# Self-Test: A Nanobody Against a Bacterial Carrier Domain-Containing Protein

The target is a carrier domain-containing protein from Bacteria.

Target sequence: MNTIEEFVIKFAEQFESEDRESIKASTRYKDLEEWDSLTVLTIISMVNSTYNVELIGADVRGANTVEELYNLVVSRM

Starting nanobody (the binder): QVQLVESGGGLVQAGGSLRLSCAASGFTIISFALAWYRQAPGKEREWVAAISPSGRRTKYADSVKGRFTISRDNAKNTVYLQMNSLKPEDTAVYYCYVLRDYNYWGQGTQVTVSA

Structure prediction before any mutation:
Amino acid sequence: MNTIEEFVIKFAEQFESEDRESIKASTRYKDLEEWDSLTVLTIISMVNSTYNVELIGADVRGANTVEELYNLVVSRM
Amino acid sequence: QVQLVESGGGLVQAGGSLRLSCAASGFTIISFALAWYRQAPGKEREWVAAISPSGRRTKYADSVKGRFTISRDNAKNTVYLQMNSLKPEDTAVYYCYVLRDYNYWGQGTQVTVSA
């Protein structure tokens, strides 16, 4: 079952700092301290492997919250 | 023009090692994360490893942890994948990847691991 709660967990796993513990569906991820090109890359990789959806950098930059990104991913499944 | 060129692939026996190189041109890699992906025959392309711009942070797929090491040499504008303890399951075309304002892929280098 593909739920937003599962997505939030997998999204947060891409972070190793205090950011990991703070991440929720409502989190504006571009404001996170660990937000950088590595994190974007690993999120795109996670989405591809878990949901079989291929995002590009513009997709990740175009959404603002974890929930918004999740909705985009689901819409392309 | 942005270009990524992989090299170092080949045929190797199980348990052996290979070192792949990815030479970048048309931009400097110093500001960007890079990654290796691979695609086995009949399977989807899968992520293998990634490295931060500074080289201080690395991440690996579970299937390669402890066996593969990603590294970078910014002076040579090159990213490497050291592959140790190779298994037949590692047989694939390996691609270098960079995310700038668009997705850029190399043409790939074949790695074949025989039993």
């Amino acid at each position: 079952m593909n739920t937003i709660e599962e997505f939030v967990i997998k999204f947060a796993e891409q972070f190793e700092s205090e950011d990991r513990e703070s991440i929720k569906a409502s989190t504006r991820y571009k404001d996170l301290e660990e937000w950088d090109s590595l994190t974007v890359l690993t999120i795109i990789s996670m989405v591809n492997s878990t949901y079989n959806v291929e995002l590009i950098g513009a997709d990740v930059r175009g959404a603002n919250t974890v929930e918004e990104l999740y909705n985009l991913v689901v819409s392309r499944m | 023009q942005v270009q990524l060129v992989e090299s170092g692939g080949g045929l190797v026996q199980a348990g052996g090692s290979l070192r792949l190189s990815c030479a970048a041109s048309g931009f400097t890699i110093i500001s960007f994360a890079l990654a290796w992906y691979r695609q086995a025959p009949g399977k989807e392309r899968e992520w293998v490893a990634a490295i931060s711009p500074s080289g201080r942070r690395t991440k690996y797929a579970d299937s390669v942890k402890g066996r593969f090491t990603i590294s970078r040499d910014n002076a040579k504008n090159t990213v490497y994948l050291q592959m140790n303890s190779l298994k037949p399951e590692d047989t694939a075309v390996y691609y270098c990847y960079v995310l700038r304002d668009y997705n850029y892929w190399g043409q790939g280098t074949q790695v074949t691991v025989s039993a």

Every structure and binding outcome below is computed, not measured; the effects are plausible, but they remain predictions.

## L34M

Q: The starting nanobody is the current lead. L34 sits in CDR1 and makes only slight contact with the target's L41. What does the mutation L34M do?

A: Predicted affinity is essentially unchanged, so the lead stays as it is. M34 makes the same slight contact with L41. Both side chains are hydrophobic and similar in size, which probably explains the tie.

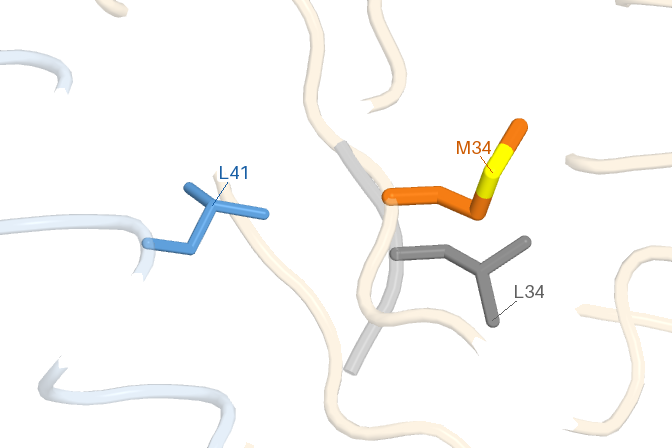
Close-up of L34M near target residue L41, with the old side chain in gray, the new one in orange and the target in blue. Throughout, dashed lines are the polar contacts of just the one model drawn; the text follows the consensus of the predictions, so the two can differ.

## F32Y/K59A/D101F

Q: This mutant changes three loops of the binder. F32 in CDR1 lightly touches target S37, K59 in CDR2 rests against T42, and D101 in CDR3 has no lasting contact. How does F32Y/K59A/D101F compare with the current lead?

A: The mutant comes out behind in the prediction, and the lead is kept. The model does not place the new side chains reliably, so their contacts can't be read. Alanine is much shorter than lysine and probably gives up the contact with T42, but the three mutations can't be separated.

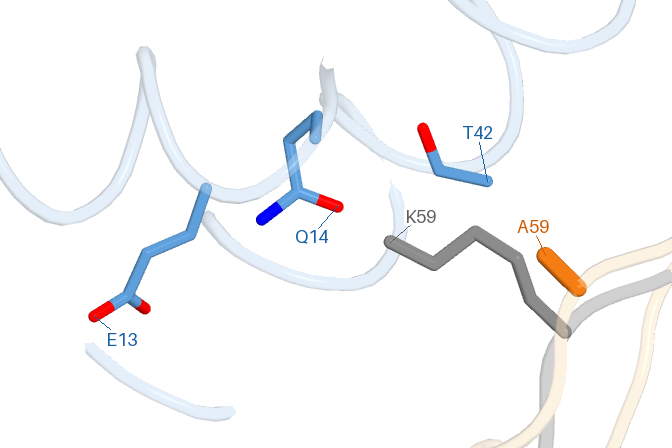
Close-up of K59A, with target residues E13, Q14 and T42.

## R57L/N103D

Q: R57 in CDR2 lies over target E34 and L38 and forms salt bridges with E34 and D36. N103 in CDR3 sits against I56. What happens with R57L/N103D?

A: The mutant is predicted to bind more weakly, and the lead does not change. Neither new residue has a dependable modelled position. Leucine has no charge to pair with E34 and D36, a likely cost, although N103D may share the blame.

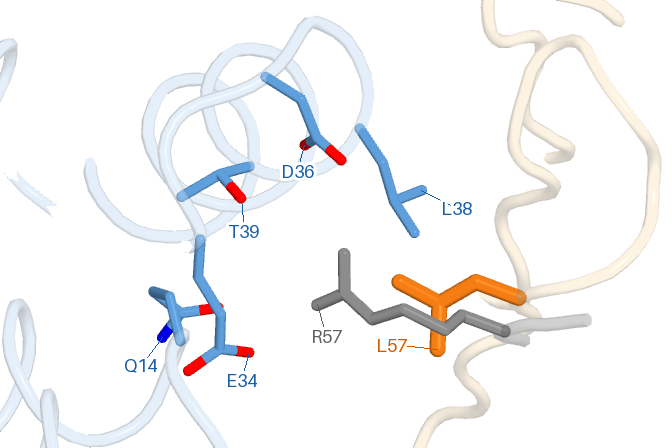
Close-up of R57L, with target residues Q14, E34, D36, L38 and T39.

## F32V/S52W/L99P

Q: F32 in CDR1 grazes target S37, S52 in CDR2 contacts L38, and L99 in CDR3 nestles among V40, I44 and G57. Does F32V/S52W/L99P help or hurt?

A: There is a predicted loss, so the lead remains the starting design. The new contacts are too uncertain to interpret. Proline is smaller than leucine and may cover less of the V40 and I44 surface, but no single mutation can be held responsible.

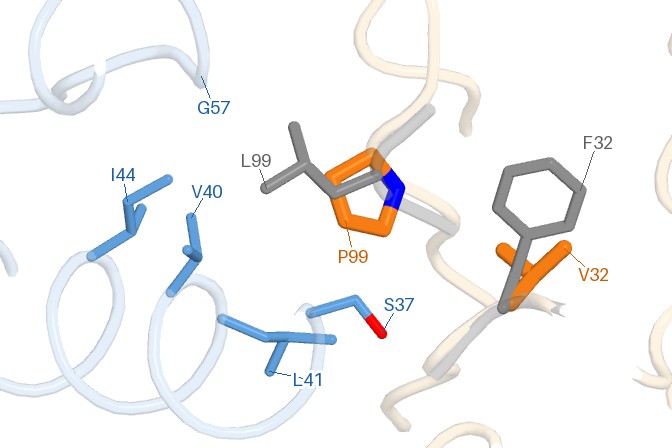
Close-up of F32V and L99P laid onto the earlier design's pose, with target residues S37, V40, L41, I44 and G57.

## F32R/L99E

Q: The same two positions change again, this time to charged residues. F32 still has its light contact with target S37, and L99 its contacts with V40, I44 and G57. Where does F32R/L99E land?

A: It comes out ahead in the prediction and becomes the current lead. E99 keeps contact with V40 and I44 and adds a salt bridge with target R61. Elsewhere in CDR3, the backbone of R100 hydrogen-bonds to R61, D101 and A58 pair backbone to backbone, and Y102 settles against I56. R32, by contrast, lies near R61, and their like charges should repel. The opposite charges of E99 and R61 are the likelier source of the gain, though the two mutations were not tested apart.

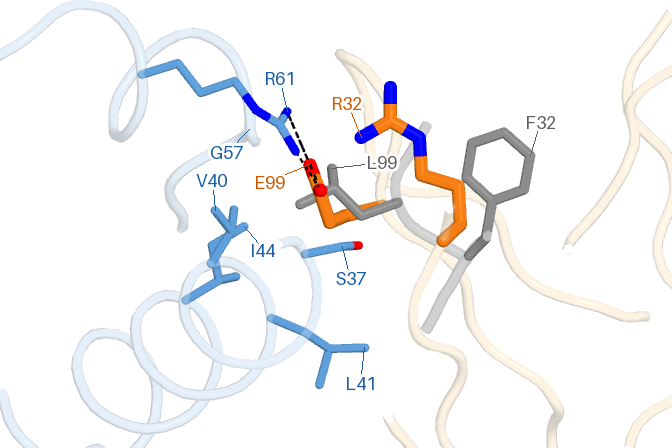
Close-up of F32R and L99E, with target residues S37, V40, L41, I44, G57 and R61.

## Y102R

Q: In the current lead, Y102 in CDR3 rests against target I56. What does Y102R do on its own?

A: Predicted affinity is lower, and the lead is retained. R102 has only a faint contact with I56. The nearby loop shifts too: E99 gains contact with G57 but loses V40, while the backbone hydrogen bonds from R100 to R61 and between D101 and A58 disappear. A charged arginine is probably a poorer partner for hydrophobic I56 than an aromatic tyrosine.

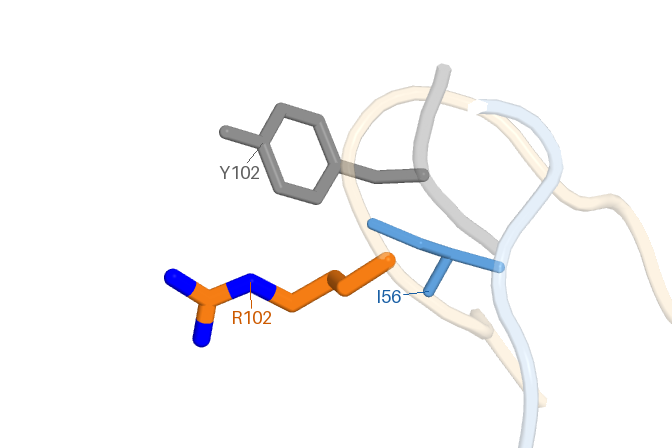
Close-up of Y102R, with target residue I56.

## A33M/A35I/A50I

Q: Three small alanines become larger hydrophobic residues. In CDR1, A33 hydrogen-bonds to target S37 through its backbone and touches S37 and L38, while A35 contacts L41. In CDR2, A50 lightly meets L38 and L41. What is the effect of A33M/A35I/A50I?

A: The prediction shows a large loss, and the lead stands. No trustworthy arrangement emerges for the three new side chains. Their combined bulk may crowd the interface, but which position suffers most is unknown.

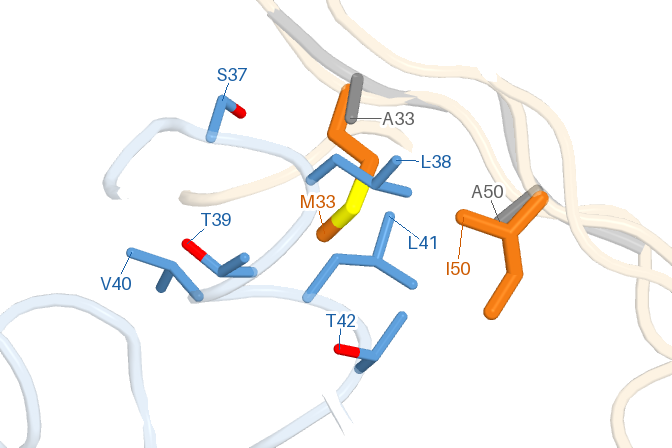
Close-up of A33M and A50I laid onto the earlier design's pose, with target residues S37, L38, T39, V40, L41 and T42.

## A33G/A50L/R100G

Q: A33 again offers its backbone hydrogen bond to target S37 and its contacts with S37 and L38. A50 has light contacts with L38 and L41, and the backbone of R100 hydrogen-bonds to R61. How does A33G/A50L/R100G fare?

A: This mutant is predicted to bind more weakly, so nothing is carried forward. Yet the model shows gains: L50 contacts L41, G100 forms backbone-to-backbone hydrogen bonds with G57 and A58, W47 reaches T42, P53 meets S37, and K59 forms a salt bridge with E16. Against these, G33 only grazes L41, A35 loses L41 and S52 loses L38. R32 also moves away from R61. This tally does not clearly explain the loss.

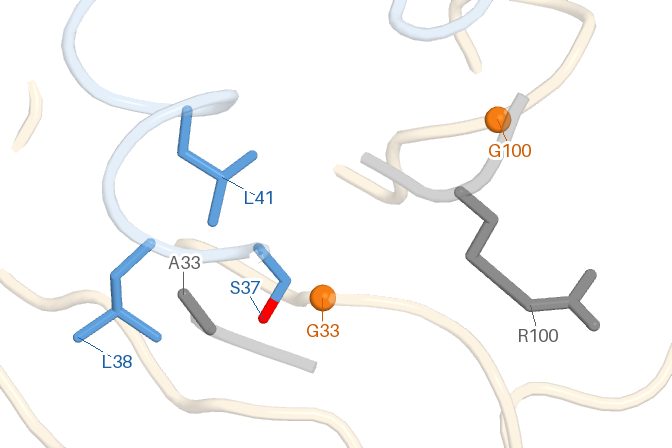
Close-up of A33G and R100G, with target residues S37, L38 and L41.

## A33G/S52T

Q: A33 keeps the contacts just described in the current lead, and S52 in CDR2 lies against target L38. What does A33G/S52T do?

A: Predicted affinity is much lower, and the lead is unchanged. Neither replacement has a dependable modelled position. Glycine lacks alanine's methyl group, which may thin the contact with S37 and L38, but the pair does not show how much each mutation contributes.

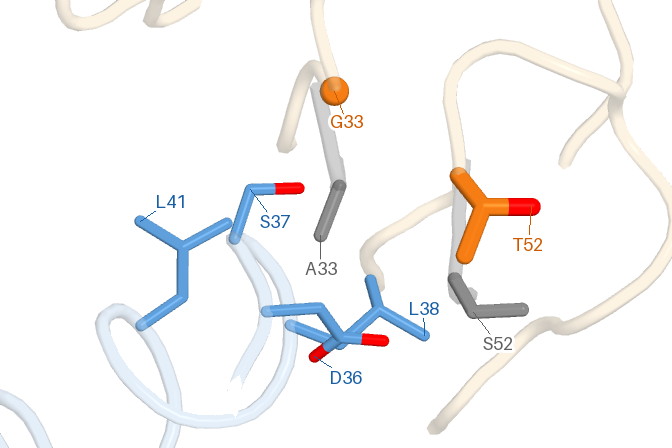
Close-up of A33G and S52T, with target residues D36, S37, L38 and L41.

## R57H

Q: R57 in CDR2 bridges target E34 and D36 and lies over L38. What if it alone becomes histidine?

A: The mutant comes out far behind in the prediction, and R57 stays in the lead. The pose of H57 is uncertain. Histidine is shorter than arginine and often uncharged, so it probably pairs less well with the two acids. Here the loss belongs to a single mutation.

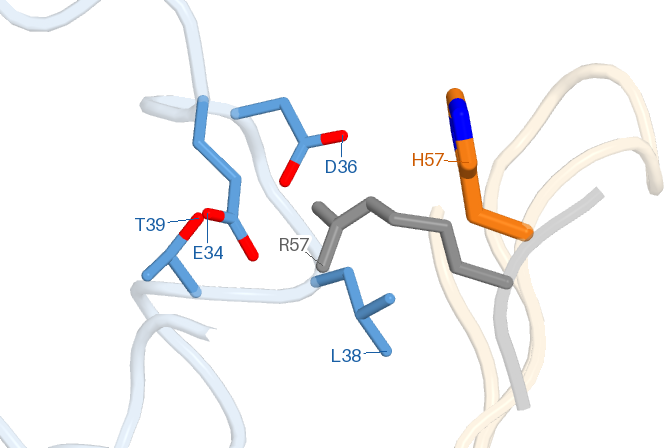
Close-up of R57H, with target residues E34, D36, L38 and T39.

## S31D/A50L/S52T

Q: S31 in CDR1 has a slight contact with target S37. In CDR2, A50 lightly touches L38 and L41, and S52 sits against L38. How does S31D/A50L/S52T compare?

A: It is predicted to bind more tightly and becomes the current lead, on top of F32R/L99E. L50 and T52 both contact L38, while D31 has no lasting contact. W47 reaches T42, and E99 gains contact with G57 plus a side-chain hydrogen bond to its backbone. A33 loses its contacts with S37, and R32 is no longer close to R61. The larger hydrophobic L50 probably suits L38, but the gain belongs to the trio.

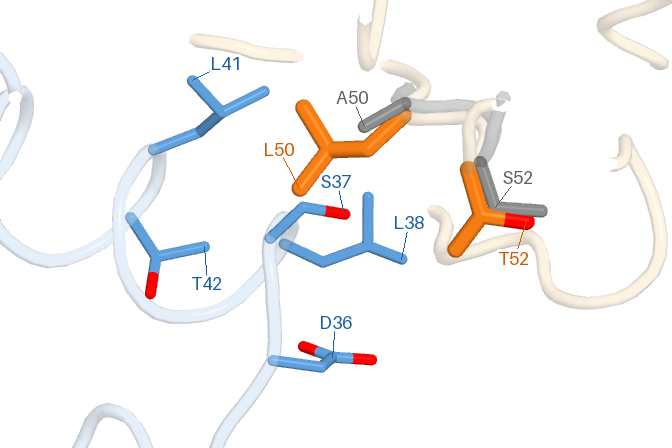
Close-up of A50L and S52T, with the old binder laid onto the new pose and target residues D36, S37, L38, L41 and T42.

## L50F

Q: L50 in CDR2 now contacts target L38. Would an aromatic ring, L50F, do as well?

A: There is a large predicted loss, and L50 is kept. F50 has no reliable placement. Phenylalanine is also hydrophobic, so its bulkier, flat ring may simply fit this spot poorly.

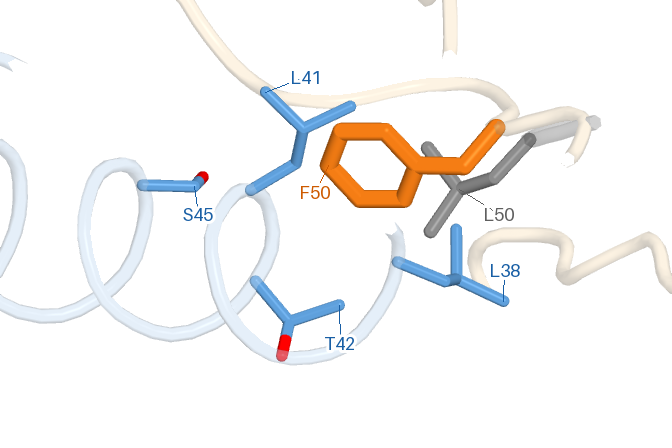
Close-up of L50F, with target residues L38, L41, T42 and S45.

## T52L/N103S

Q: T52 in CDR2 contacts target L38. N103 in CDR3 now hydrogen-bonds to E54 and, through its side chain, to the backbone of L55. What follows from T52L/N103S?

A: The mutant is predicted to bind much more weakly, leaving the lead as it was. The new contacts cannot be read with confidence. Serine is shorter than asparagine and may not maintain both hydrogen bonds, though T52L could be just as much to blame.

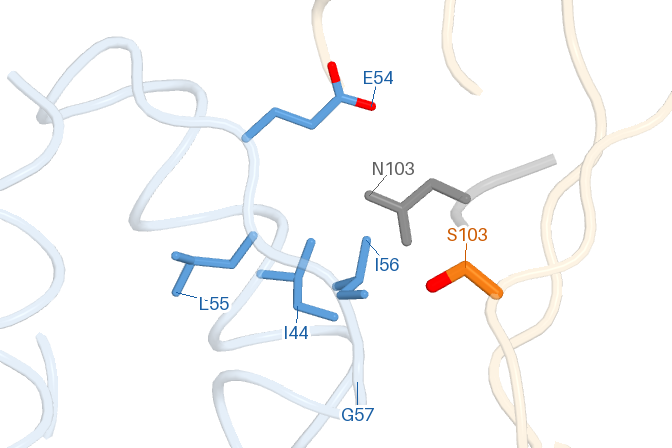
Close-up of N103S, with target residues I44, E54, L55, I56 and G57.

## L34M in the current lead

Q: L34 in CDR1 still has only a slight contact with target L41, but its surroundings have changed. What does L34M do now?

A: The mutant comes out ahead in the prediction and becomes the current lead. M34 has no lasting contact with the target, so the contacts do not explain the gain. Any benefit would have to be indirect.

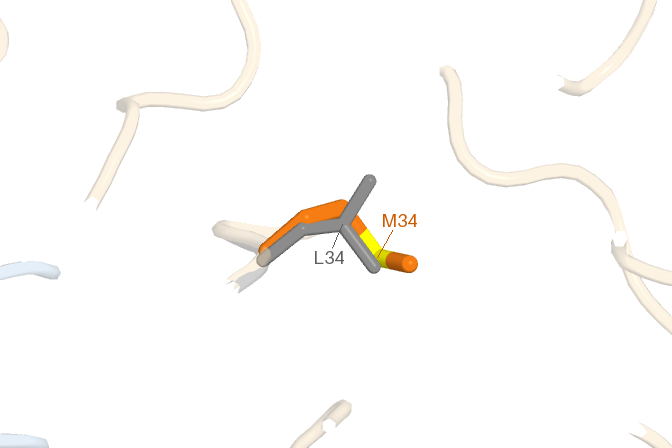
Close-up of L34M, with no target residue close enough to be drawn.

## M34A/P53K/Y102R

Q: M34 in CDR1 has no lasting target contact, P53 in CDR2 grazes S37, and Y102 in CDR3 lightly touches E54 and I56. What happens with M34A/P53K/Y102R?

A: Predicted affinity falls sharply, and the lead is kept. None of the replacements is placed reliably. Y102R alone already weakened an earlier lead in the prediction, so it may contribute here, but the shares of M34A and P53K are unknown.

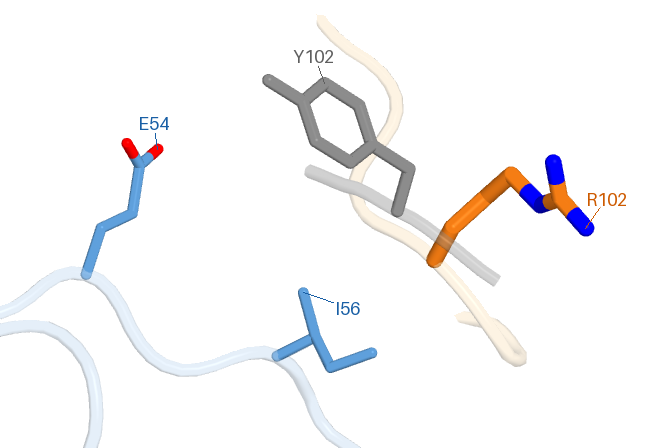
Close-up of Y102R, with target residues E54 and I56.

## R100G

Q: R100 in CDR3 has no lasting contact with the target in the current lead. Is R100G therefore harmless?

A: No, the prediction is a large loss, and R100 stays. The model even shows gains, with G100 forming a backbone-to-backbone hydrogen bond with target G57 and L50 reaching L41. The contacts do not account for the result.

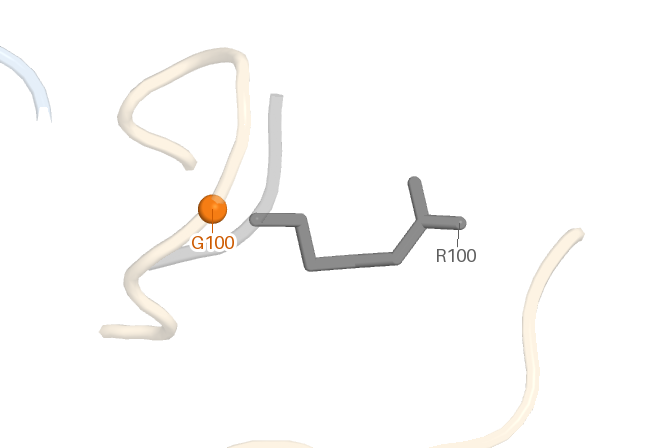
Close-up of R100G, with no target residue close enough to be drawn.

## The final design

The overall best is the starting nanobody with S31D/F32R/L34M/A50L/S52T/L99E. Its predicted affinity is far higher than that of the start, and its interface is modelled with confidence.

Final nanobody: QVQLVESGGGLVQAGGSLRLSCAASGFTIIDRAMAWYRQAPGKEREWVALITPSGRRTKYADSVKGRFTISRDNAKNTVYLQMNSLKPEDTAVYYCYVERDYNYWGQGTQVTVSA

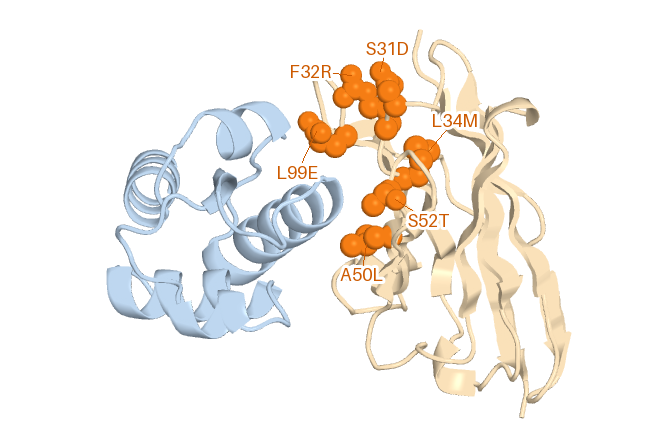
The whole final complex, with the target in pale blue, the binder in pale orange and the side chains that differ from the start as orange spheres.

## What this target wants from a binder

Q: Which binder positions carry the interface, and what does each need?

A: The predictions favor a binder that matches charge at the edges and hydrophobic surface in between. At position 57, they favor arginine, facing target E34 and D36; histidine alone brings a large predicted loss. At position 99, they favor glutamate, which pairs with R61 and still touches L41 and G57, though its gain arrived together with F32R.

Position 50 appears to suit leucine against L38, but not phenylalanine. Threonine at 52 belongs to the same successful trio, so its own value is unproven. Asparagine at 103 hydrogen-bonds to E54 and the backbone of L55, and both mutants that replace it do worse, each alongside another mutation. W47 on T42, Y97 on L41, and K59 with Q14 and E16 complete the modelled contact; W47 and Y97 are never varied.

Q: What is best avoided?

A: The predictions disfavor arginine at 102, where tyrosine does better, and glycine at 100, even though R100 barely meets the target. Glycine at 33 appears only in weaker mutants, always with other mutations. L34M is neutral in one background and helpful in another, so a mutation's value can depend on what surrounds it, and counting contacts alone would miss that.